Q: The target is the bacterial SIGNAL peptide protein, and two sequences set the scene.
Target sequence: MRLIKIFVRLLLVSFSLNSFGEFKAEPTDIVGFWLSENKKGVVEIYPKGDAFEGKIVWVKDIYEGKADVKFDIHNPDKSKRKQPLIGLVNLKNFKFDGREWSGGTIYDPQKGKTYKAFMRLSKKDTMKLRGFIGISLFGRTEVWSRQKSATPDSYEKN
Starting binder: ERLFNFGNDGNGDLDEYAVEILSRFDSKEELYEFLKKEKVDKEFWEELEEMYEAVMKKKAAEAAQ

Structure prediction before any mutation:
Amino acid sequence: MRLIKIFVRLLLVSFSLNSFGEFKAEPTDIVGFWLSENKKGVVEIYPKGDAFEGKIVWVKDIYEGKADVKFDIHNPDKSKRKQPLIGLVNLKNFKFDGREWSGGTIYDPQKGKTYKAFMRLSKKDTMKLRGFIGISLFGRTEVWSRQKSATPDSYEKN
Amino acid sequence: ERLFNFGNDGNGDLDEYAVEILSRFDSKEELYEFLKKEKVDKEFWEELEEMYEAVMKKKAAEAAQ
Repeated sequence: MRLIKIFVRLLLVSFSLNSFGEFKAEPTDIVGFWLSENKKGVVEIYPKGDAFEGKIVWVKDIYEGKADVKFDIHNPDKSKRKQPLIGLVNLKNFKFDGREWSGGTIYDPQKGKTYKAFMRLSKKDTMKLRGFIGISLFGRTEVWSRQKSATPDSYEKN
Repeated sequence: ERLFNFGNDGNGDLDEYAVEILSRFDSKEELYEFLKKEKVDKEFWEELEEMYEAVMKKKAAEAAQ
């Protein structure tokens, strides 16, 4: 491999990590409950084998009584369209490399689409998650906030 | 509506990540040399060029202030 290609790849990786800010993270720091940027869903991230997975554990419309249940109706696999959104494993195969959790995917049930993704912590309680198609430039970064439970902190009053 | 928002909902989104990566290229020609050298699939080149031009237009507008 030519030295120039190595430096360019390292620059892009390094630039990506620096652009998100950096918290000196350990592998299990990603574990817990995370509120999505638009505050409409909470994902619980947990260890699975040598990787990390995540499942949807809270949906705003269900909690507020605007729906009793929501299903994965846009899933490209028709046999999966009756599975509830609550409990759906939508983050898969993330592995920590010393700086970020990468190599995994995130599934968006509203689009029925799966994105390649990586996650970094900018703070202990703040995650930047970038989902993308093809190369990482064709994506968007969401900022997720750690919660104490499946129910967002803003709704808990005791 | 959407629990999450990743990728092409706002096609050509220039978030902080995209701006920082693309602003490292001094010209469109430098971008093309990189895409060719890294063997980036040609199906991405047109959109990458559009994103790059938007980054440079934004930088020019900011420099004019």
The structures here are computed models, and whether a substitution helps, hurts or leaves binding unchanged is also a computed judgement, not a measurement. Take three substitutions in the binder's helices first: tyrosine 17 to isoleucine and leucine 22 to threonine in helix 1, and leucine 48 to valine in helix 3. How does that design fare?

A: It is less likely to bind, by the model, so the starting design remains the current lead. There, binder Tyr17 packs against target Phe118, Arg130, Ser136 and Leu137 and hydrogen-bonds to Ser136. Binder Leu22 rests on target Leu137, and Leu48 covers target Ile135, Leu137 and Phe138. With all three changed, the model finds no placement it trusts. One likely factor is that isoleucine has neither the ring nor the hydroxyl of tyrosine, though the trio cannot be separated.

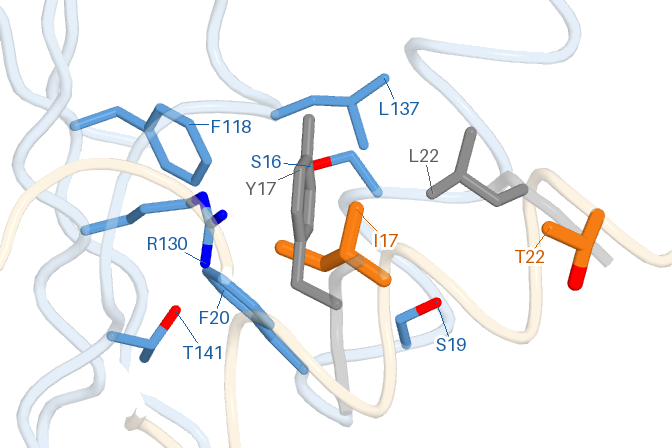
Tyrosine 17 to isoleucine and leucine 22 to threonine, with the old side chains gray, the new ones orange and target residues including Phe118, Arg130 and Leu137 blue. The close-ups each come from a single predicted structure, whose polar contacts are dashed; the text goes by what most predictions agree on, which may be fewer bonds.

Q: Back on the starting design, aspartate 15 in the loop before helix 1 becomes glutamate, and lysine 37 in helix 2 becomes leucine. What happens?

A: This design ranks lower than the current lead, and neither substitution is kept. Binder Asp15 forms a salt bridge with target Arg130. Binder Lys37 has no partner on the target; it only sits near the binder's own Arg2, another positive charge. The variant has no dependable pose, so the fate of the salt bridge is unknown. Glutamate keeps the negative charge but is longer, and that extra length may suit this spot poorly.

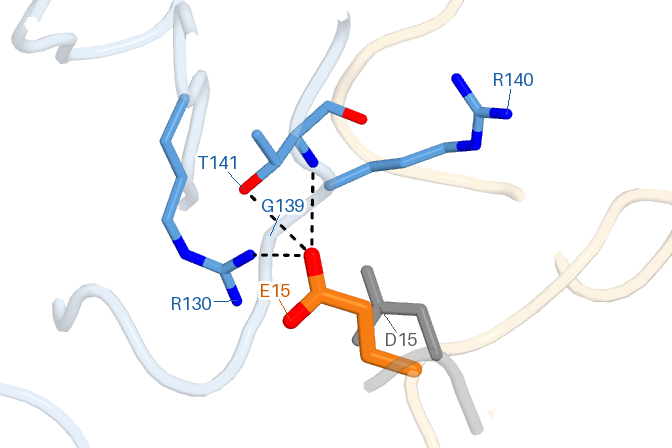
Aspartate 15 to glutamate, drawn with target Arg130, Gly139, Arg140 and Thr141.

Q: Next, glutamate 16 to leucine in helix 1, with phenylalanine 44 to methionine and glutamate 47 to glutamine in helix 3. Does the starting design gain or lose?

A: The three together are predicted to impair binding, and the lead does not change. Binder Phe44 packs on target Gly134 and Phe138, and Glu47 also lies against Phe138, while Glu16 has only a marginal contact with target Ser19. The model cannot place the variant reliably. The lead's contacts do not show which substitution does the harm.

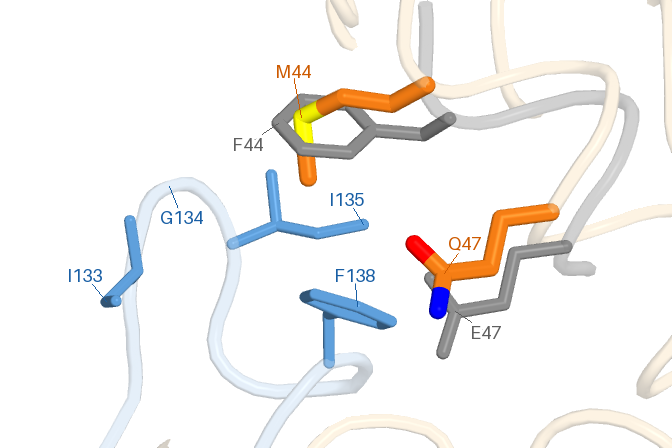
Phenylalanine 44 to methionine and glutamate 47 to glutamine, beside target Ile133, Gly134, Ile135 and Phe138.

Q: What about glutamate 1 to arginine at the start of the chain, aspartate 15 to asparagine in the loop, and glutamate 20 to leucine in helix 1?

A: Again the design ranks lower, and the starting sequence stays in front. Binder Glu1 and Glu20 make only slight contact with the target, but Asp15 holds the salt bridge to target Arg130. Asparagine is similar in size to aspartate but uncharged, so it cannot form that pair; this is a plausible part of the loss. No confident structure is available to test the idea, and the other two substitutions may contribute.

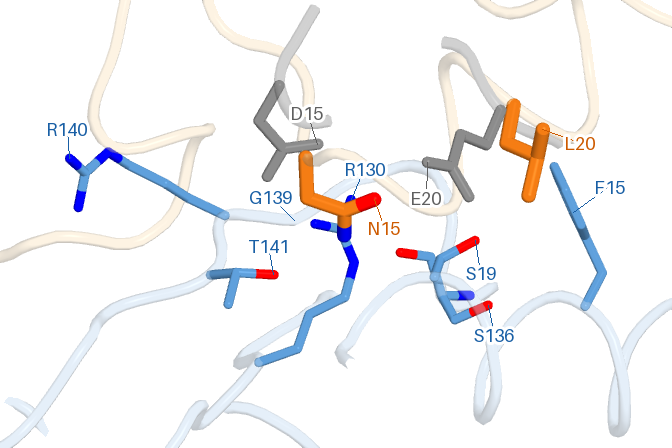
Aspartate 15 to asparagine and glutamate 20 to leucine, with target residues including Ser19, Arg130 and Arg140.

Q: Suppose helix 1 takes glutamate 20 to arginine and arginine 24 to histidine, while helix 3 takes leucine 48 to isoleucine. Is that design favored?

A: No: by the model it is less likely to bind than the current lead, which stands. Only one of the three positions has a substantial contact to lose, binder Leu48 on target Ile135, Leu137 and Phe138. Glu20 just grazes target Ser19, and Arg24 has no steady target contact. Isoleucine is as greasy as leucine and much the same size, so the contacts do not explain the result, and the variant's pose is too uncertain to help.

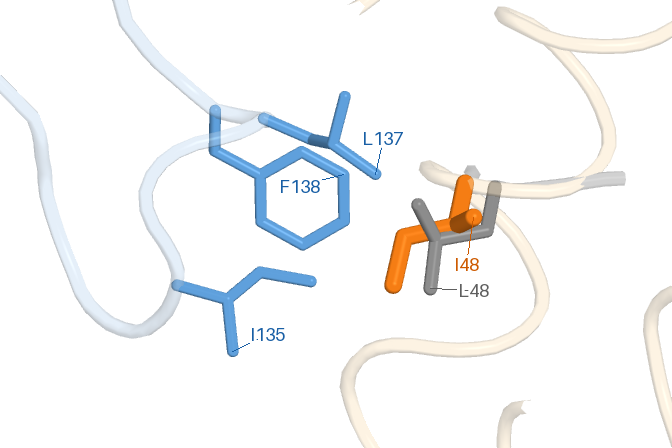
Leucine 48 to isoleucine, near target Ile135, Leu137 and Phe138.

Q: Now asparagine 5 to serine and aspartate 9 to glutamate in the first loop, plus isoleucine 21 to tyrosine in helix 1. How does this one compare?

A: It is predicted to bind about as well as the current lead, so the lead is retained without these substitutions. Serine 5 keeps what Asn5 had: backbone hydrogen bonds to target Arg140 and Glu142, and packing on Arg140. Tyrosine 21 still rests on target Leu137, as Ile21 did. Glutamate 9 loses the salt bridge that Asp9 made with target Lys111, while binder Leu3 adds a contact with target Ile56. The mostly preserved contacts fit the level result.

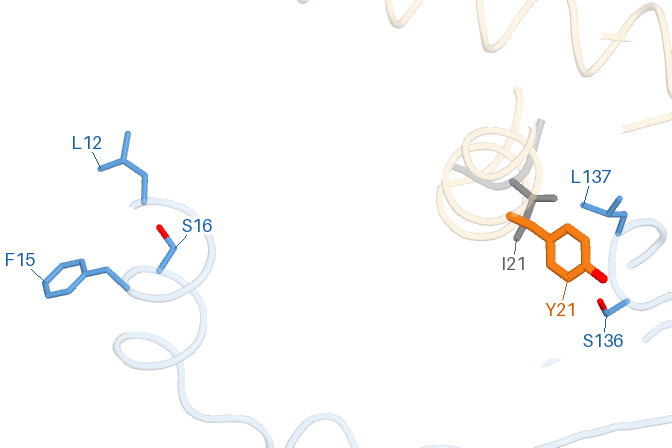
Isoleucine 21 to tyrosine, with target Leu12, Phe15, Ser16, Ser136 and Leu137.

Q: Still from the starting design, asparagine 8 in the first loop becomes glycine, and phenylalanine 44 in helix 3 becomes lysine. What is the verdict?

A: This pair is predicted to improve binding, and both substitutions carry forward in a new lead. Glycine 8 gains only faint contacts, and Lys44 keeps target Phe138 but gives up Gly134. The whole pose shifts: binder Glu16 now forms a salt bridge with target Lys128, Glu38 packs on target Ile135, and Val40 reaches Phe138. In exchange, Glu47 and Met51 leave Phe138, and Leu48 leaves Ile135. The new pairing of opposite charges may help, but the two substitutions cannot be credited separately.

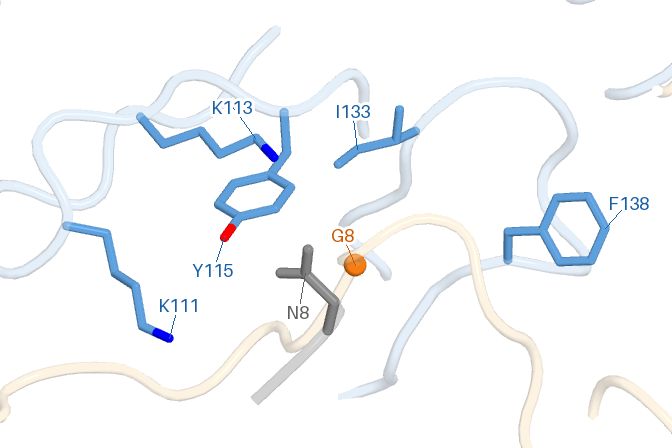
Asparagine 8 to glycine, shown with target Lys111, Lys113, Tyr115, Ile133 and Phe138.

Q: On that lead, three residues become tyrosine: phenylalanine 6 in the first loop, valine 19 in helix 1 and phenylalanine 34 in helix 2. What does the model say?

A: The design ranks higher, and all three tyrosines join the current lead. Phenylalanine 6 packed on target Ile106, Tyr115, Leu129, Gly131 and Glu142. Tyrosine 6 keeps Ile106 and Leu129, moves onto Tyr107, Asp108 and Trp144, and adds hydrogen bonds to Asn90 and to the backbone of Tyr107. Tyrosine 34 now packs on target Ile135, which Phe34 only brushed; position 19 has no steady target contact either way. The hydroxyl at position 6 probably helps by adding polar bonds while the ring stays, though the three were tried together.

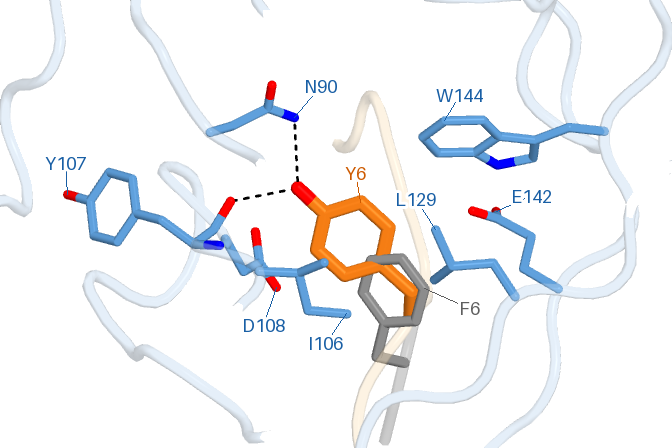
Phenylalanine 6 to tyrosine, among target Asn90, Ile106, Tyr107, Asp108, Leu129, Glu142 and Trp144.

Q: Three changes near the front of the chain come next: glutamate 1 to aspartate, glycine 7 to glutamine, and aspartate 15 to glutamate. Where does that leave the design?

A: Far behind the current lead in the predicted ranking, so none is kept. In the lead, binder Glu1 forms a salt bridge with target Lys40 and a backbone hydrogen bond to Gln110, and Asp15 still pairs with target Arg130. Gly7 has only light contacts. Positions 1 and 15 keep their charge here but change in length, which may disturb both pairs. With no credible pose for the variant, that remains a guess.

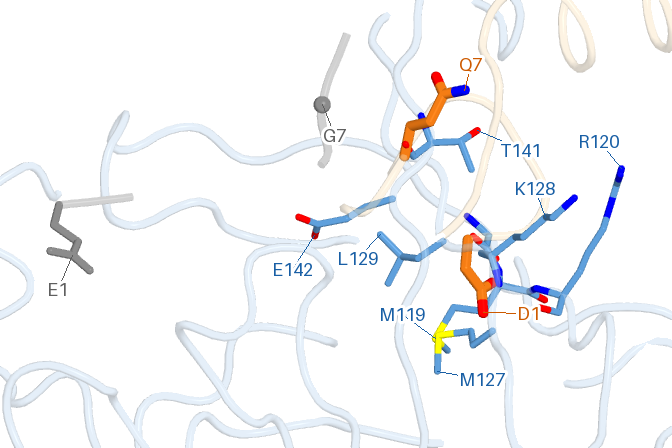
Glutamate 1 to aspartate and glycine 7 to glutamine, with target residues including Arg120, Lys128, Leu129 and Glu142.

Q: And glutamate 1 to proline, tyrosine 6 to serine, and glutamate 20 to methionine in helix 1?

A: The model rates this design much less likely to bind, and the lead holds. Each position has something to lose: Glu1 its salt bridge with target Lys40, Tyr6 its packing and its hydrogen bonds to target Asn90 and the Tyr107 backbone, and Glu20 a salt bridge with target Arg120. Serine is small and has no ring, so it probably cannot cover the surface that Tyr6 does. The variant's placement is too unsure to share out the blame.

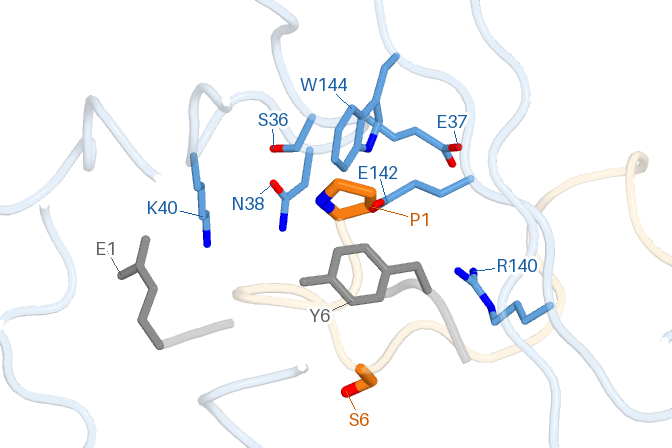
Tyrosine 6 to serine and glutamate 1 to proline, near target Ser36, Asn38, Lys40, Arg140, Glu142 and Trp144.

Q: Consider glutamate 16 to lysine and alanine 18 to glutamate in helix 1, together with leucine 48 to methionine in helix 3. Better or worse?

A: Much worse, by prediction; the current lead is unchanged. Binder Glu16 is in a salt bridge with target Lys128, so a lysine there would set like charges against each other, a likely handicap. Ala18 barely meets target Leu137, and Leu48 packs on target Leu137 and Phe138. The model offers no firm structure for the variant, so the parts played by positions 18 and 48 stay open.

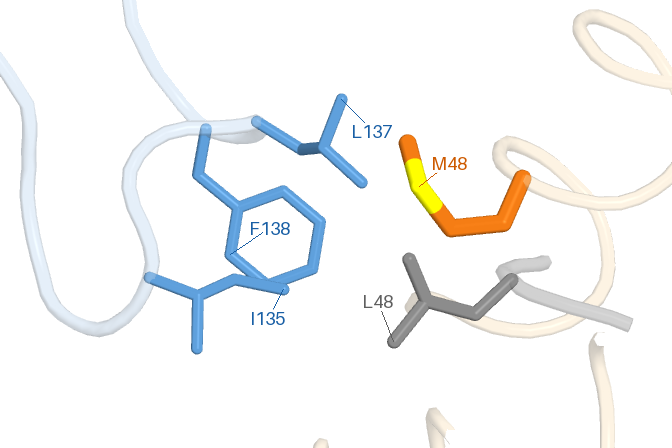
Leucine 48 to methionine, facing target Ile135, Leu137 and Phe138.

Q: How about arginine 24 to tyrosine in helix 1, glutamate 38 to leucine in helix 2, and valine 40 to phenylalanine in the loop that follows?

A: The set is predicted to impair binding severely, and it is dropped. Here the contacts can be compared. Tyrosine 24 gains packing on target Arg9 and Leu12 and a backbone hydrogen bond to Arg9, where Arg24 had nothing steady. Phenylalanine 40 keeps Val40's contacts with target Ile135 and Phe138. But Leu38 loses Ile135, binder Tyr34 moves from Ile135 to target Leu10, and the salt bridge from Glu20 to target Arg120 disappears. The new contacts evidently do not compensate, though no single loss can be blamed.

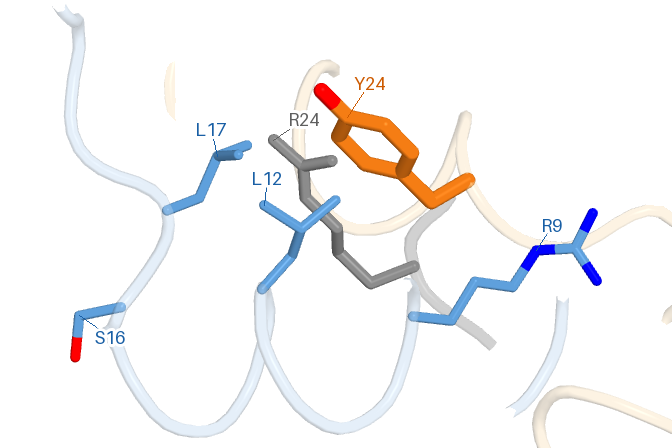
Arginine 24 to tyrosine, with target Arg9, Leu12, Ser16 and Leu17.

Q: From the same lead, glycine 7 in the first loop becomes lysine, while valine 40 and leucine 48 both become alanine. What is the outcome?

A: This design is more likely to bind, by the model, and all three substitutions enter the current lead. Lysine 7 touches the target only lightly. Alanine 40 keeps target Ile135 but not Phe138; Ala48 keeps Phe138 but not Leu137. Around them, binder Tyr34 and Met51 gain target Leu137, and Glu47 gains Phe138. Tyr6, however, loses its contacts with target Tyr107 and Asp108. Perhaps the smaller alanines make room for their neighbors, but the effect of Lys7 is not isolated.

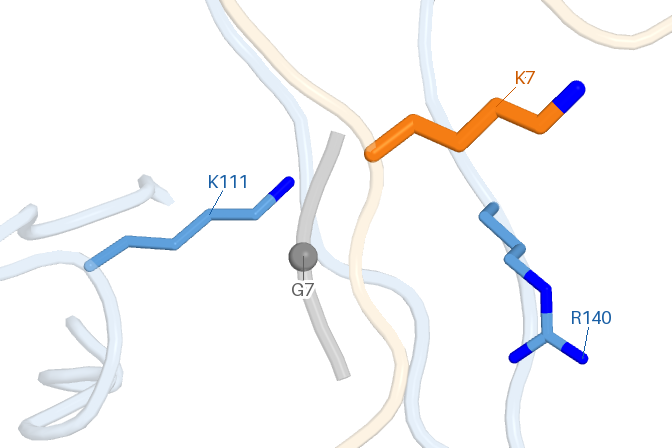
Glycine 7 to lysine, beside target Lys111 and Arg140.

Q: Next come asparagine 5 to phenylalanine and aspartate 13 to glutamine in the first loop, and tyrosine 34 to glutamate in helix 2. How do they do?

A: They rank far lower as a group, and the lead keeps its own residues. Binder Asn5 makes backbone hydrogen bonds to target Arg140 and Glu142, Asp13 hardly meets the target, and Tyr34 packs on target Leu137. Glutamate 34 would put a charge against that greasy leucine, a probable cost. No reliable pose shows what phenylalanine 5 does.

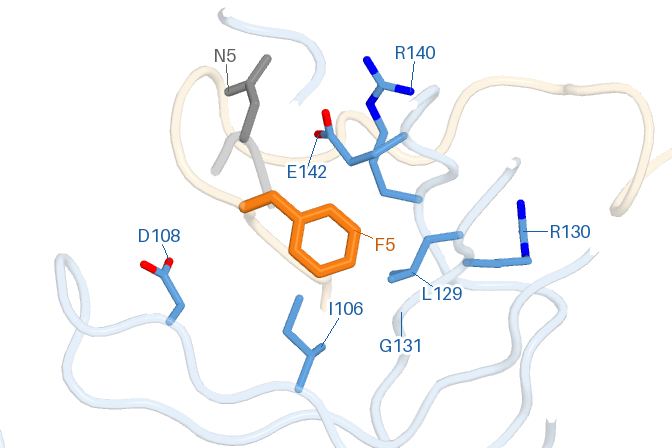
Asparagine 5 to phenylalanine, with target residues including Asp108, Arg130, Arg140 and Glu142.

Q: What of aspartate 13 to glutamate, glutamate 16 to tyrosine in helix 1, and glutamate 38 to serine in helix 2?

A: The model puts this design well below the current lead, and nothing is carried over. Binder Asp13 and Glu16 had only slight target contacts, and their replacements have no steady ones. Serine 38 still packs on target Ile135, and Ile21 even gains Leu137. The pose shifts, but these small contact changes do not explain so large a drop.

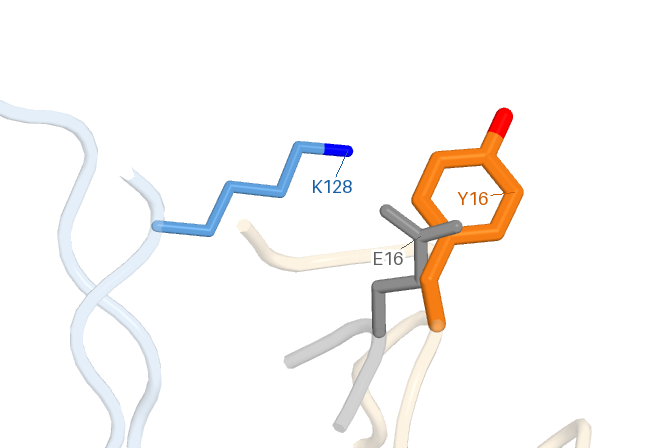
Glutamate 16 to tyrosine, near target Lys128.

Q: Finally for the first loop, leucine 3 becomes glycine, and asparagine 5 and aspartate 9 both become proline. Does the lead change?

A: It does: this design ranks far higher, and all three substitutions are adopted. Leucine 3 packed on target Lys40 and Val59; Gly3 instead makes backbone hydrogen bonds to Asn38 and Gln110, while binder Phe4 takes up Lys40 and Val59 and adds Gly41. Proline 5 trades the contacts with target Arg140 and Glu142 for Ser36 and Val43. Proline 9 packs on target Tyr115, Ile133, Phe138, Gly139 and Arg140, where Asp9 had no steady contact. An uncharged, nonpolar residue probably suits that patch better, but the trio is not separated.

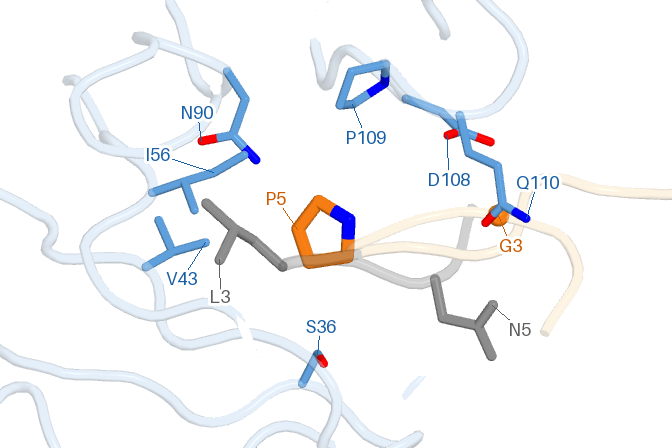
Asparagine 5 to proline and leucine 3 to glycine, with target residues including Ser36, Val43, Ile56, Asp108 and Gln110.

Q: Which design ends up best overall?

A: The one just described, which is predicted to bind far better than the starting design.
Final binder: ERGFPYKGPGNGDLDEYAYEILSRFDSKEELYEYLKKEKADKEKWEEAEEMYEAVMKKKAAEAAQ

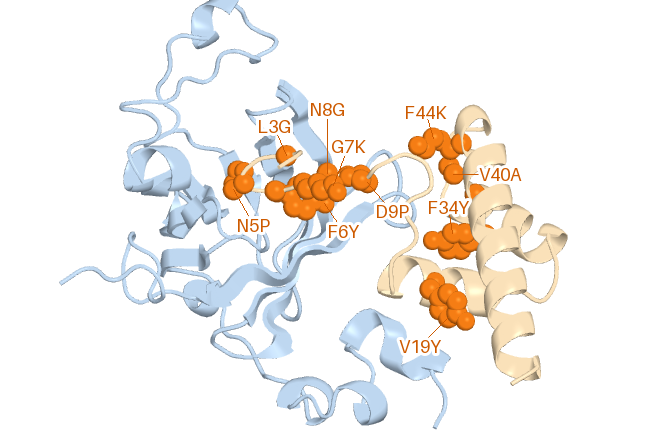
The whole final complex, with the target pale blue, the binder pale orange and the side chains that differ from the start as orange spheres.

Q: So what does this target want from a binder?

A: The predictions favor a first loop that lies close to the target's strands. Phe4 fills a pocket of contacts around target Lys40, Gly41, Ile56, Val59 and Leu85, and no substitution tests it. Position 6 favors an aromatic residue, with tyrosine in the better designs and serine in a much poorer one. Glycine 3, proline 5 and proline 9 succeed together; serine is tolerated at 5, while phenylalanine there appears only in a losing group.

Charge matters beside the target's basic residues. Keep Asp15 for Arg130: glutamate, tried twice, and asparagine both appear only in designs that rank lower. Keeping Glu1, Glu16 and Glu20 is also the safer choice, since every replacement tried sits in a losing group, though never alone.

On the helices, Tyr17 offers a ring and a hydroxyl to Phe118, Arg130 and Ser136. Position 34 favors an aromatic side chain over a charged one. Toward Ile135, Leu137 and Phe138, small alanines at 40 and 48 do better than the bulkier residues tried, and lysine is accepted at 44. Avoid reversing charges near the target's lysines and arginines, and don't assume that more bulk means better predicted binding. Most of these lessons come from grouped substitutions, so they are leads to test singly.